Engineer: The target is a bacterial DUF427 domain-containing protein: MKAIFNGSLLAESDDIVYVDGNPYFPREAMQIQYFRDSRHTSVCGWKGKARYWDLIVDDQIITNVAWSYETPKPDAEAIRYRFAFYSGKGVDVS

The starting design is a 90-residue minibinder: GIPINFEVRAEEITVEDVAEAIKRFFKERGLKVDFLATPLSDDEWAALIRVAGRAYVVILRKDGKIARVVEVREPASEEEVRREHRRMQQ

Modelled complex:
């Protein structure tokens, strides 16, 4: 599976965990140079607290394009440190 | 549908306060809930609440009072809530 923004490869892996209809990429698959911490957070009742990441590619900044769970609740252990992407912000995940 | 009418009482409301209020409201009613709470702006929060086979988007104001409750189609995904959150921040 690949995550691509405007021709730039953001992540690629065949090690995908699928939760709540979202594919989660392993941390090692991420092209970390494209991402910065947005300081935005949310709380899912069963997964726990999510942190968000902005995308910086080719002079474009896309805010809160991805999220990860660094301290997931027990039932979400399988997605610890993994990254998921919004599909509606120009990132193609396929 | 379930009447969703909780309030959040805190001097400075955080997304964690919203999450705790949701958890408490449904626990007091003996209902299992799945939810996602997120800030919309400095002054508003949203929650996607899945309970009793139904899904709701709840908008809270800075004063901790519910401004809006809208039933949405199941399944409401984490991506759908985050997309709605992004749209509302514009």
């Amino acid at each position: 599976m690949k995550a691509i923004f405007n021709g730039s490869l953001l992540a690629e892996s065949d090690d995908i965990v699928y939760v709540d209809g979202n594919p989660y990429f392993p941390r090692e698959a991420m092209q970390i140079q494209y991402f910065r911490d947005s300081r935005h957070t949310s709380v899912c009742g069963w997964k726990g607290k999510a942190r968000y990441w902005d995308l910086i590619v080719d002079d474009q900044i896309i805010t809160n394009v991805a999220w990860s769970y660094e301290t997931p609740k027990p039932d979400a252990e399988a997605i610890r440190y993994r990254f998921a992407f919004y599909s509606g912000k120009g990132v193609d995940v396929s | 549908g379930i009447p969703i009418n909780f309030e959040v009482r805190a001097e400075e409301i955080t997304v964690e306060d919203v999450a705790e209020a949701i958890k408490r409201f449904f626990k007091e009613r003996g209902l299992k809930v799945d939810f996602l709470a997120t800030p919309l702006s400095d002054d508003e929060w949203a929650a996607l609440i899945r309970v009793a086979g139904r899904a709701y988007v709840v908008i809270l104001r800075k004063d901790g009072k519910i401004a809006r409750v809208v039933e949405v189609r199941e399944p409401a995904s984490e991506e759908e809530v985050r997309r709605e959150h992004r749209r509302m921040q514009q």

How does it sit?

Analyst: Every structure and binding outcome here is computed, and none is measured. Residues are the binder's unless I call them the target's. Strand 2 lies along a target strand, with F35 and A37 making backbone hydrogen bonds to target G45 and V43. In helix 1, V15 and A19 rest on target V43, and E16 forms a salt bridge with target K49. Helix 2 faces an aromatic patch that includes target Y52, W67 and Y86.

Engineer: I'll call the best design so far the parent. The first mutant has A37->E and R82->A. A37 bonds to target V43's backbone, while R82 hydrogen-bonds to target S42 and Y52 and lies against the aromatic patch. Could these swaps boost binding?

Analyst: No, they are predicted to reduce it sharply. No reliable pose emerges, so there are no new contacts to read. Either the added charge on the strand or the lost arginine could be responsible.

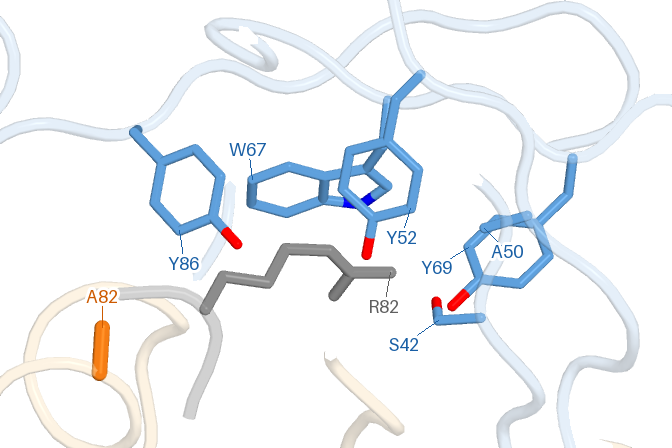
R82->A overlaid on the parent's pose, with the old side chain gray, the new one orange, and target residues including S42, Y52, W67 and Y86 blue. Only one of the repeated predictions is pictured each time, with dashes for its possible hydrogen bonds; some don't hold up in repeat predictions, and the text doesn't count them.

Engineer: Could A37->W alone, at that same backbone link to target V43, cost the binder some grip?

Analyst: Yes, the predicted grip loosens greatly, and the binder has no dependable placement. Tryptophan may be too bulky where the strands meet.

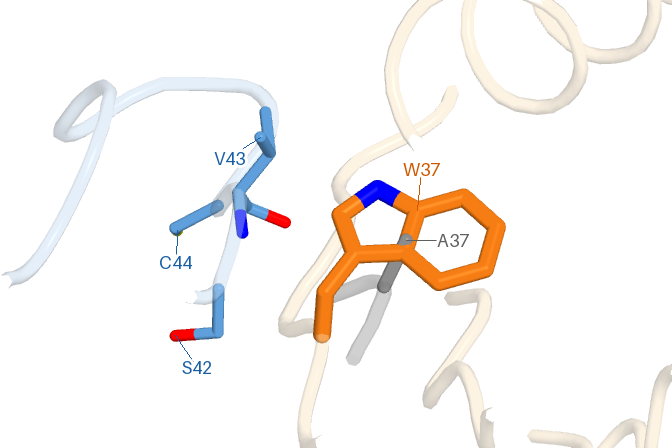
A37->W overlaid on the parent's pose beside target S42, V43 and C44.

Engineer: Take L36->Y, E78->K and R82->N. L36 touches target C44. E78 hydrogen-bonds to target Y24, W67 and Y69 and pairs with target K47, and R82 lies on the aromatic patch. Is this an upgrade?

Analyst: Yes, it's a predicted upgrade and becomes the parent. Y36 rests on target S42, K78 hydrogen-bonds to target Y52 and leans on target Y86, and N82 hydrogen-bonds to that same Y86. The original helix 2 network seems replaceable, though no single swap can take the credit.

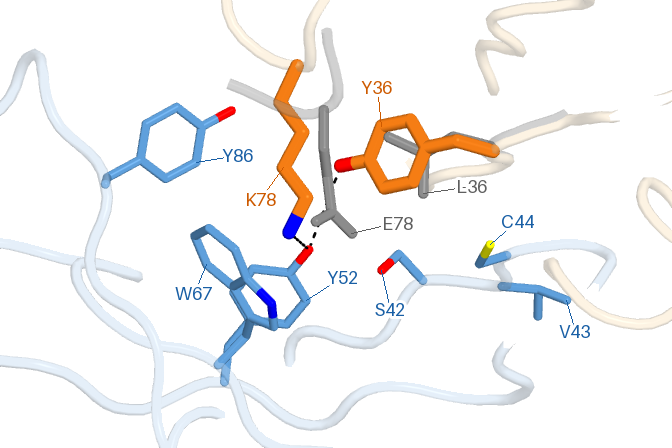
E78->K and L36->Y near target S42, C44, Y52 and Y86, with the old binder overlaid.

Engineer: V15 touches target V43, while T38 and E79 hydrogen-bond to target H40 and S87 respectively. Could V15->Y, T38->I and E79->Q boost binding?

Analyst: No, they are expected to weaken it greatly, leaving no trustworthy pose. Tyrosine may crowd the target strand, and isoleucine lacks threonine's hydrogen-bonding hydroxyl, but the effects can't be separated.

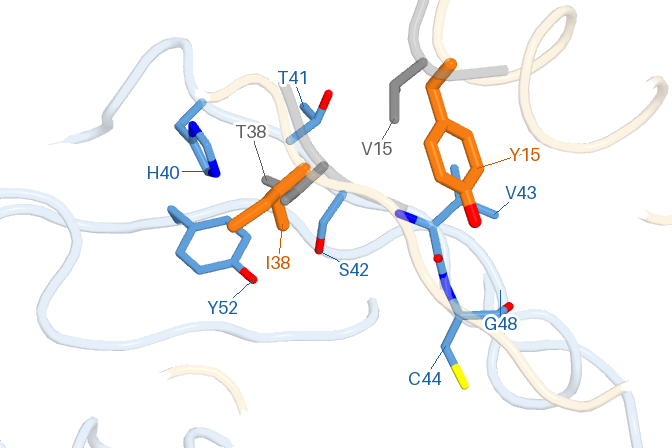
T38->I and V15->Y overlaid on the parent's pose near target H40, T41, S42 and V43.

Engineer: F35 lies against target V43 and G45, bonding to the latter's backbone, and loop residue P75 has no steady contact. Could F35->Y with P75->L cost some grip?

Analyst: No, the modelled grip tightens, and both swaps carry forward. Y35 keeps the contacts with target G45, and L75 stays unengaged. The pose shifts: Y36 gains a hydrogen bond to target S42 and packing against target C44, while K78 leaves target Y86. The strand may simply seat better.

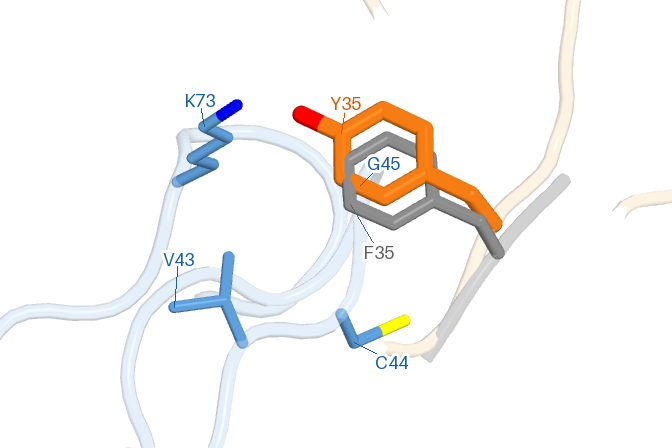
F35->Y beside target V43, C44, G45 and K73.

Engineer: K62 in strand 4 has no steady contact, and Q90 at the tail grazes target Y86 and K89. Is K62->R with Q90->Y an upgrade?

Analyst: Yes, it's a computed upgrade and the new parent. Y90 settles against target C44, while R62 finds no partner. An aromatic ring could help anchor the tail, although the swaps aren't tested apart.

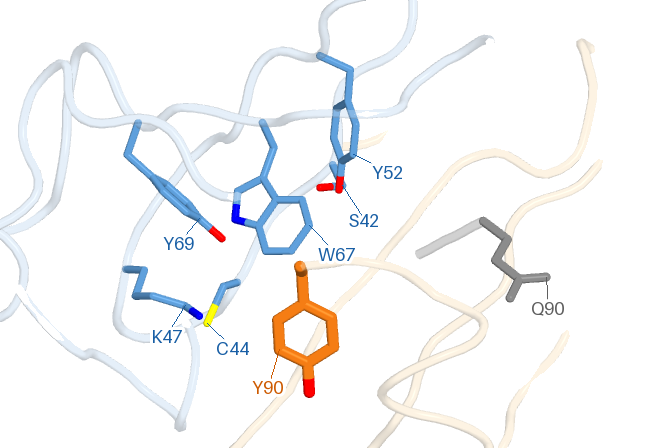
Q90->Y near target C44, K47, Y52 and W67, with the old binder overlaid.

Engineer: V15 sits on target S42 and V43, E16 pairs with target K49, and M88 in the tail has no lasting contact. Could V15->M, E16->S and M88->L boost binding?

Analyst: No, predicted binding drops steeply. M15 still touches target V43, but neither S16 nor L88 engages the target. Losing the salt bridge is a plausible cause, and the longer side chain at 15 may contribute.

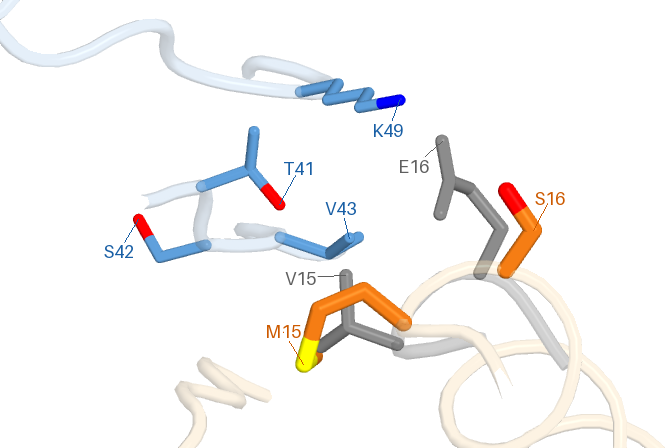
V15->M and E16->S beside target T41, S42, V43 and K49.

Engineer: P3 is in a loop, with no steady target contact. Could P3->N cost any grip?

Analyst: No, the predicted grip stays about as before, and the parent is kept. N3 makes no steady contact either, which probably explains the indifference.

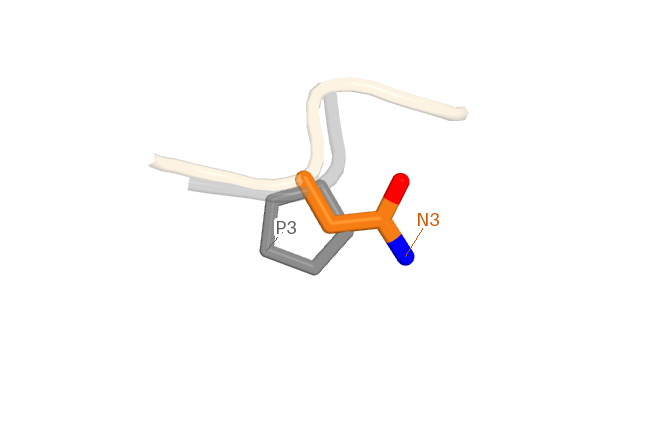
P3->N, with no target residue near enough to draw.

Engineer: E16 pairs with target K49. Y36 hydrogen-bonds to target S42 and Y52 and lies against target S42 and C44. Is E16->D with Y36->L an upgrade?

Analyst: No, it's a predicted downgrade. D16 preserves the salt bridge, but L36 touches only target C44, and V15 slips off target S42. Thinner packing around that serine may matter, as may the shorter acid.

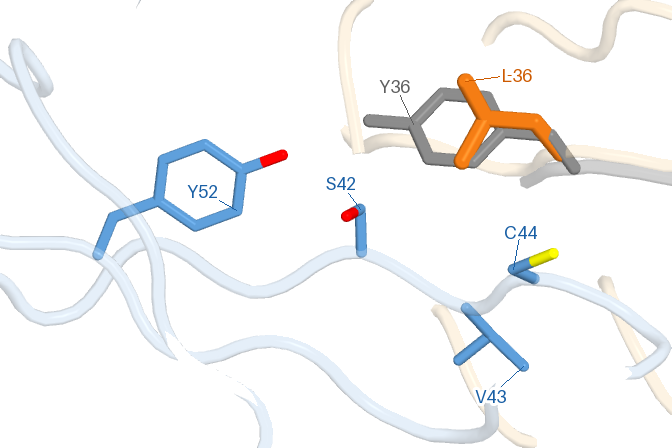
Y36->L beside target S42, V43, C44 and Y52.

Engineer: A37 still makes just its backbone bond to target V43. Could A37->F boost binding?

Analyst: No, it is predicted to reduce binding. F37 keeps the bond and adds packing against target V43, but V15, E16 and A19 lose their packing against target S42, K49 and V43 respectively. The ring seems to gain its contact at helix 1's expense.

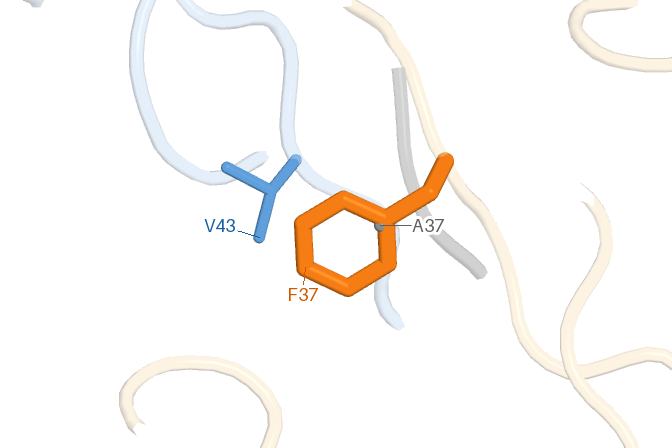
A37->F beside target V43.

Engineer: Consider A19->D, Y36->L and Q89->M. A19 touches target V43, and Y36 meets target S42, C44 and Y52. Q89 rests on target Y86, with its backbone bonded to target Y52. Could these cost some grip?

Analyst: Yes, the grip is expected to loosen. D19 gains a salt bridge to target K73 and M89 lies against target Y52 and W67, while L36 retains only target C44. A charge against hydrophobic target V43, or reduced packing at 36, may outweigh the gains.

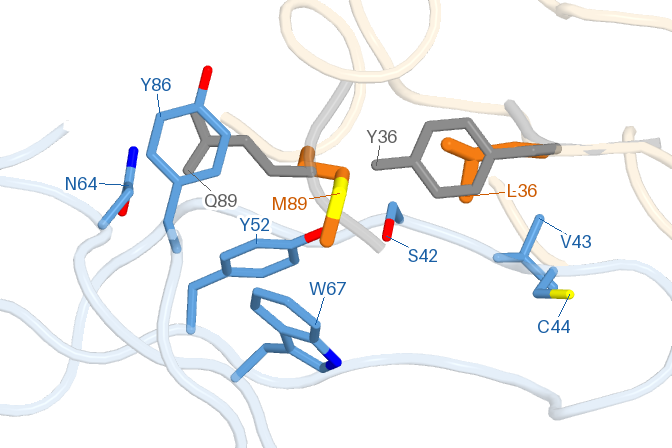
Q89->M and Y36->L near target S42, C44, Y52, W67 and Y86.

Engineer: With E16 bridging to target K49 and A37 bonded to target V43, is E16->Q plus A37->L an upgrade?

Analyst: No, it's modelled as a downgrade. L37 keeps the backbone bond, but Q16 only brushes target K49, and V15 and Y36 each lose a contact with target S42. Both the missing charge and the added bulk could hurt.

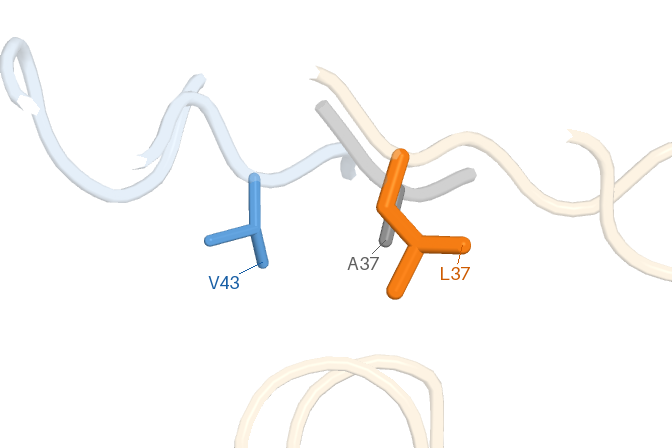
A37->L beside target V43.

Engineer: Y35 bonds to and rests on target G45, and Q89 contacts target Y52 and Y86. Could Y35->L with Q89->F boost binding?

Analyst: No, the pair is expected to cut binding severely. L35 holds on to target G45, but F89 only skims the surface. Y36 loses target S42 and Y52, bonding to target K47 instead. The swaps may unsettle both the tail and the strand's packing.

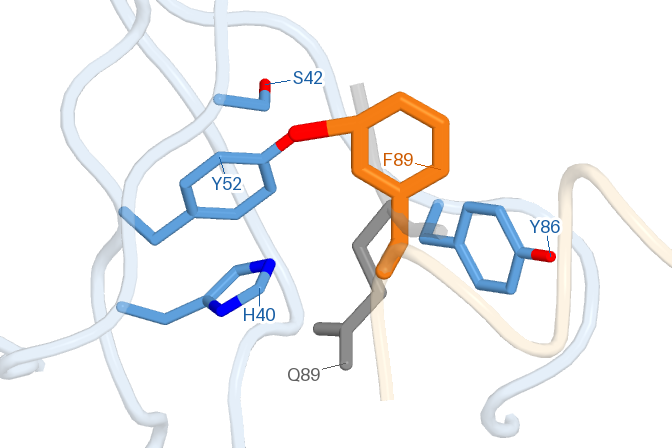
Q89->F near target H40, S42, Y52 and Y86, with the old binder overlaid.

Engineer: Y36 hydrogen-bonds to target S42 and Y52 and touches target C44. Could Y36->F cost some grip?

Analyst: No, the computed grip tightens, making this the parent. F36 gives up both hydrogen bonds and lies across target S42, V43 and C44. This lone swap suggests that the hydroxyl's bonds don't repay the cost of taking it out of water.

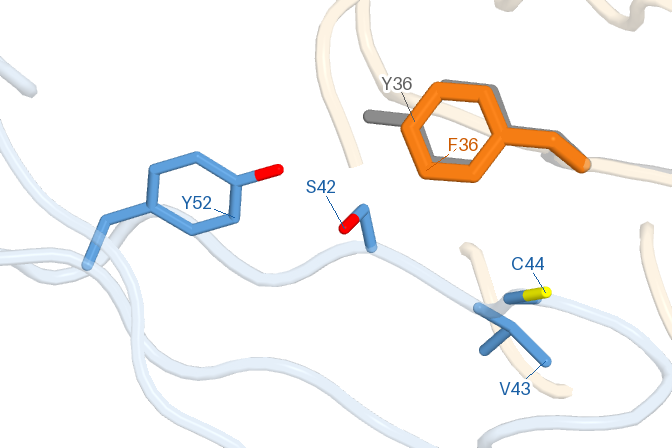
Y36->F beside target S42, V43, C44 and Y52.

Engineer: E16 pairs with target K49, and A37 with target V43's backbone. Y90 touches target C44 and K47, with a backbone bond to the latter. Is the mutant with E16->K, A37->M and Y90->S an upgrade?

Analyst: No, it's a large predicted downgrade. K16 loses contact, M37 keeps the bond and presses on target V43, and S90 merely grazes target N64 and K89. Charge repulsion, crowding and a lost aromatic anchor are all plausible contributors.

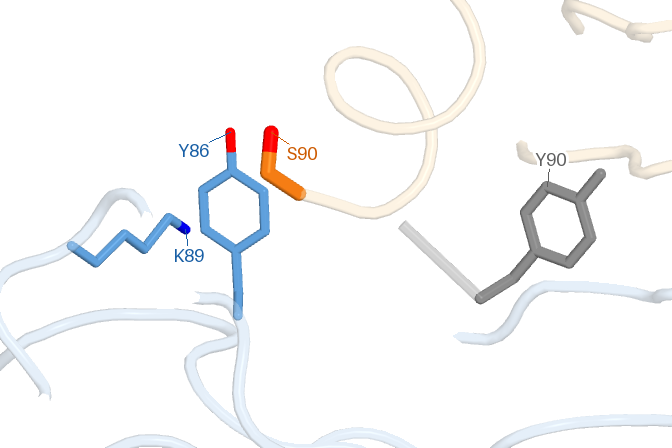
Y90->S near target Y86 and K89, with the old binder overlaid.

Engineer: K23 in helix 1 sits near the like-charged target K73, F36 covers target S42, V43 and C44, and N82 now has no steady contact. Could K23->E, F36->K and N82->R boost binding?

Analyst: Yes, they are predicted to boost it, and all three carry forward. E23 forms a salt bridge with target K73. K36 forms another with target D20 and still touches target C44, though positive target K47 is close. R82 has no steady partner, while Q89 gains hydrogen bonds to target N22. Better charge matching is the probable reason, with each swap's share unknown.

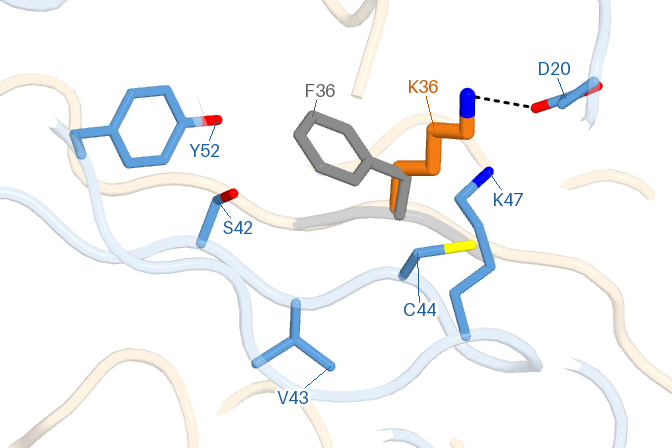
F36->K near target D20, S42, C44 and K47.

Engineer: H85 in helix 2 just brushes target D20. Could H85->N cost some grip?

Analyst: No, the modelled grip is about unchanged, and the parent stays. N85 has no steady contact, so that light touch probably contributes little.

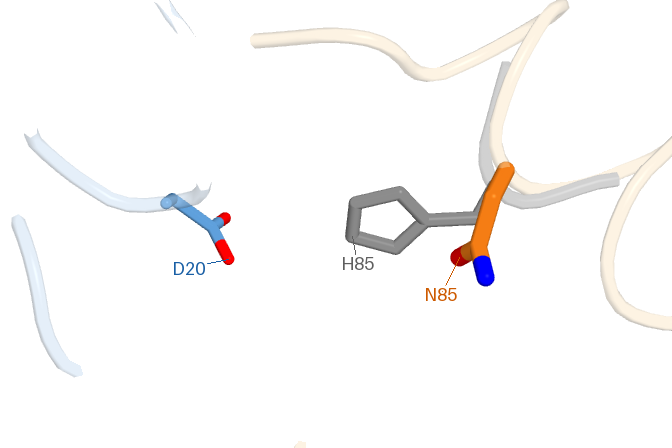
H85->N beside target D20.

Engineer: E16 pairs with target K49, and Y35 covers target V43 and G45. Q89 now hydrogen-bonds to target N22, F85 and S87 and rests on target W67 and Y86. Is the combination of E16->R, Y35->V and Q89->G an upgrade?

Analyst: No, it's a steep predicted downgrade, with no credible pose. Arginine would face a positive charge, valine offers less surface, and glycine has no side chain for that network. Any of these could contribute.

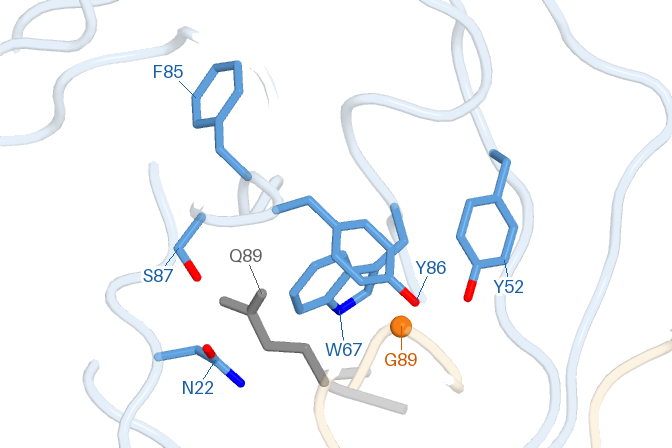
Q89->G overlaid on the parent's pose near target N22, W67, F85, Y86 and S87.

Engineer: Y35 covers target V43 and G45, and K36 bridges to target D20. Y90 rests on target S42 and W67, its backbone bonded to target K47 and Y69. Could Y35->M, K36->V and Y90->D boost binding?

Analyst: No, they are expected to reduce it greatly. M35 keeps only its backbone bond to target G45, V36 touches only target C44, and D90 moves to target Y86. R87 and Q89 also lose hydrogen bonds. Lost packing and a lost salt bridge probably weaken strand and tail together.

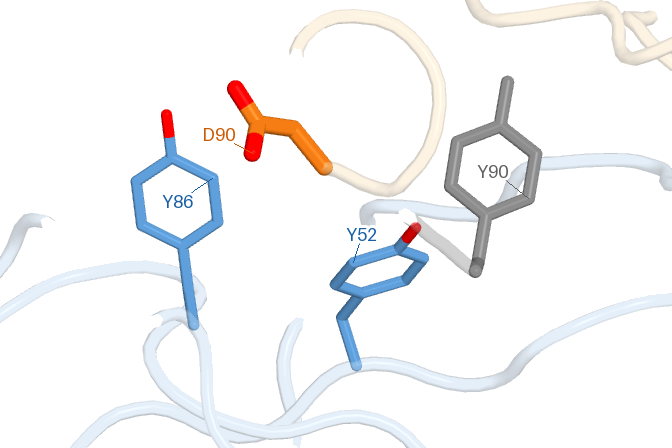
Y90->D near target Y52 and Y86, with the old binder overlaid.

Engineer: Which design comes out best overall?

Analyst: The parent made by K23->E, F36->K and N82->R: GIPINFEVRAEEITVEDVAEAIERFFKERGLKVDYKATPLSDDEWAALIRVAGRAYVVILRRDGKIARVVEVRELASKEEVRREHRRMQY

Relative to the start it carries K23->E, F35->Y, L36->K, K62->R, P75->L, E78->K and Q90->Y, with arginine restored at 82. It is predicted to bind far better than the start, and its interface is modelled with confidence.

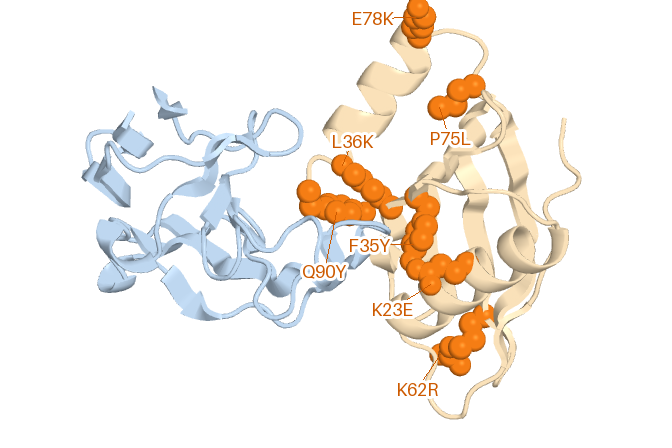
The final complex, with the target pale blue, the binder pale orange, and side chains that differ from the start as orange spheres.

Engineer: So what does this target want from a binder?

Analyst: The predictions favor a strand whose backbone pairs with target G45 and V43 through positions 35 and 37, with tyrosine at 35, a small alanine at 37, and T38 and P39 meeting target H40. At 36, phenylalanine beats tyrosine, and a lysine reaching target D20 appears in the best combination. In helix 1 they favor compact, nonpolar V15 and A19 against target V43, with glutamates at 16 and 23 facing target K49 and K73. At the tail, they favor a hydrogen-bonding glutamine at 89 and a tyrosine at 90 against the target's aromatic patch.

They argue most directly against bulk at 37. Mutants that remove or reverse the charge at 16, enlarge 15, replace Q89, or drop the ring at 35 or 90 also fare worse in the predictions, though those swaps always come with others, so their individual costs are less certain.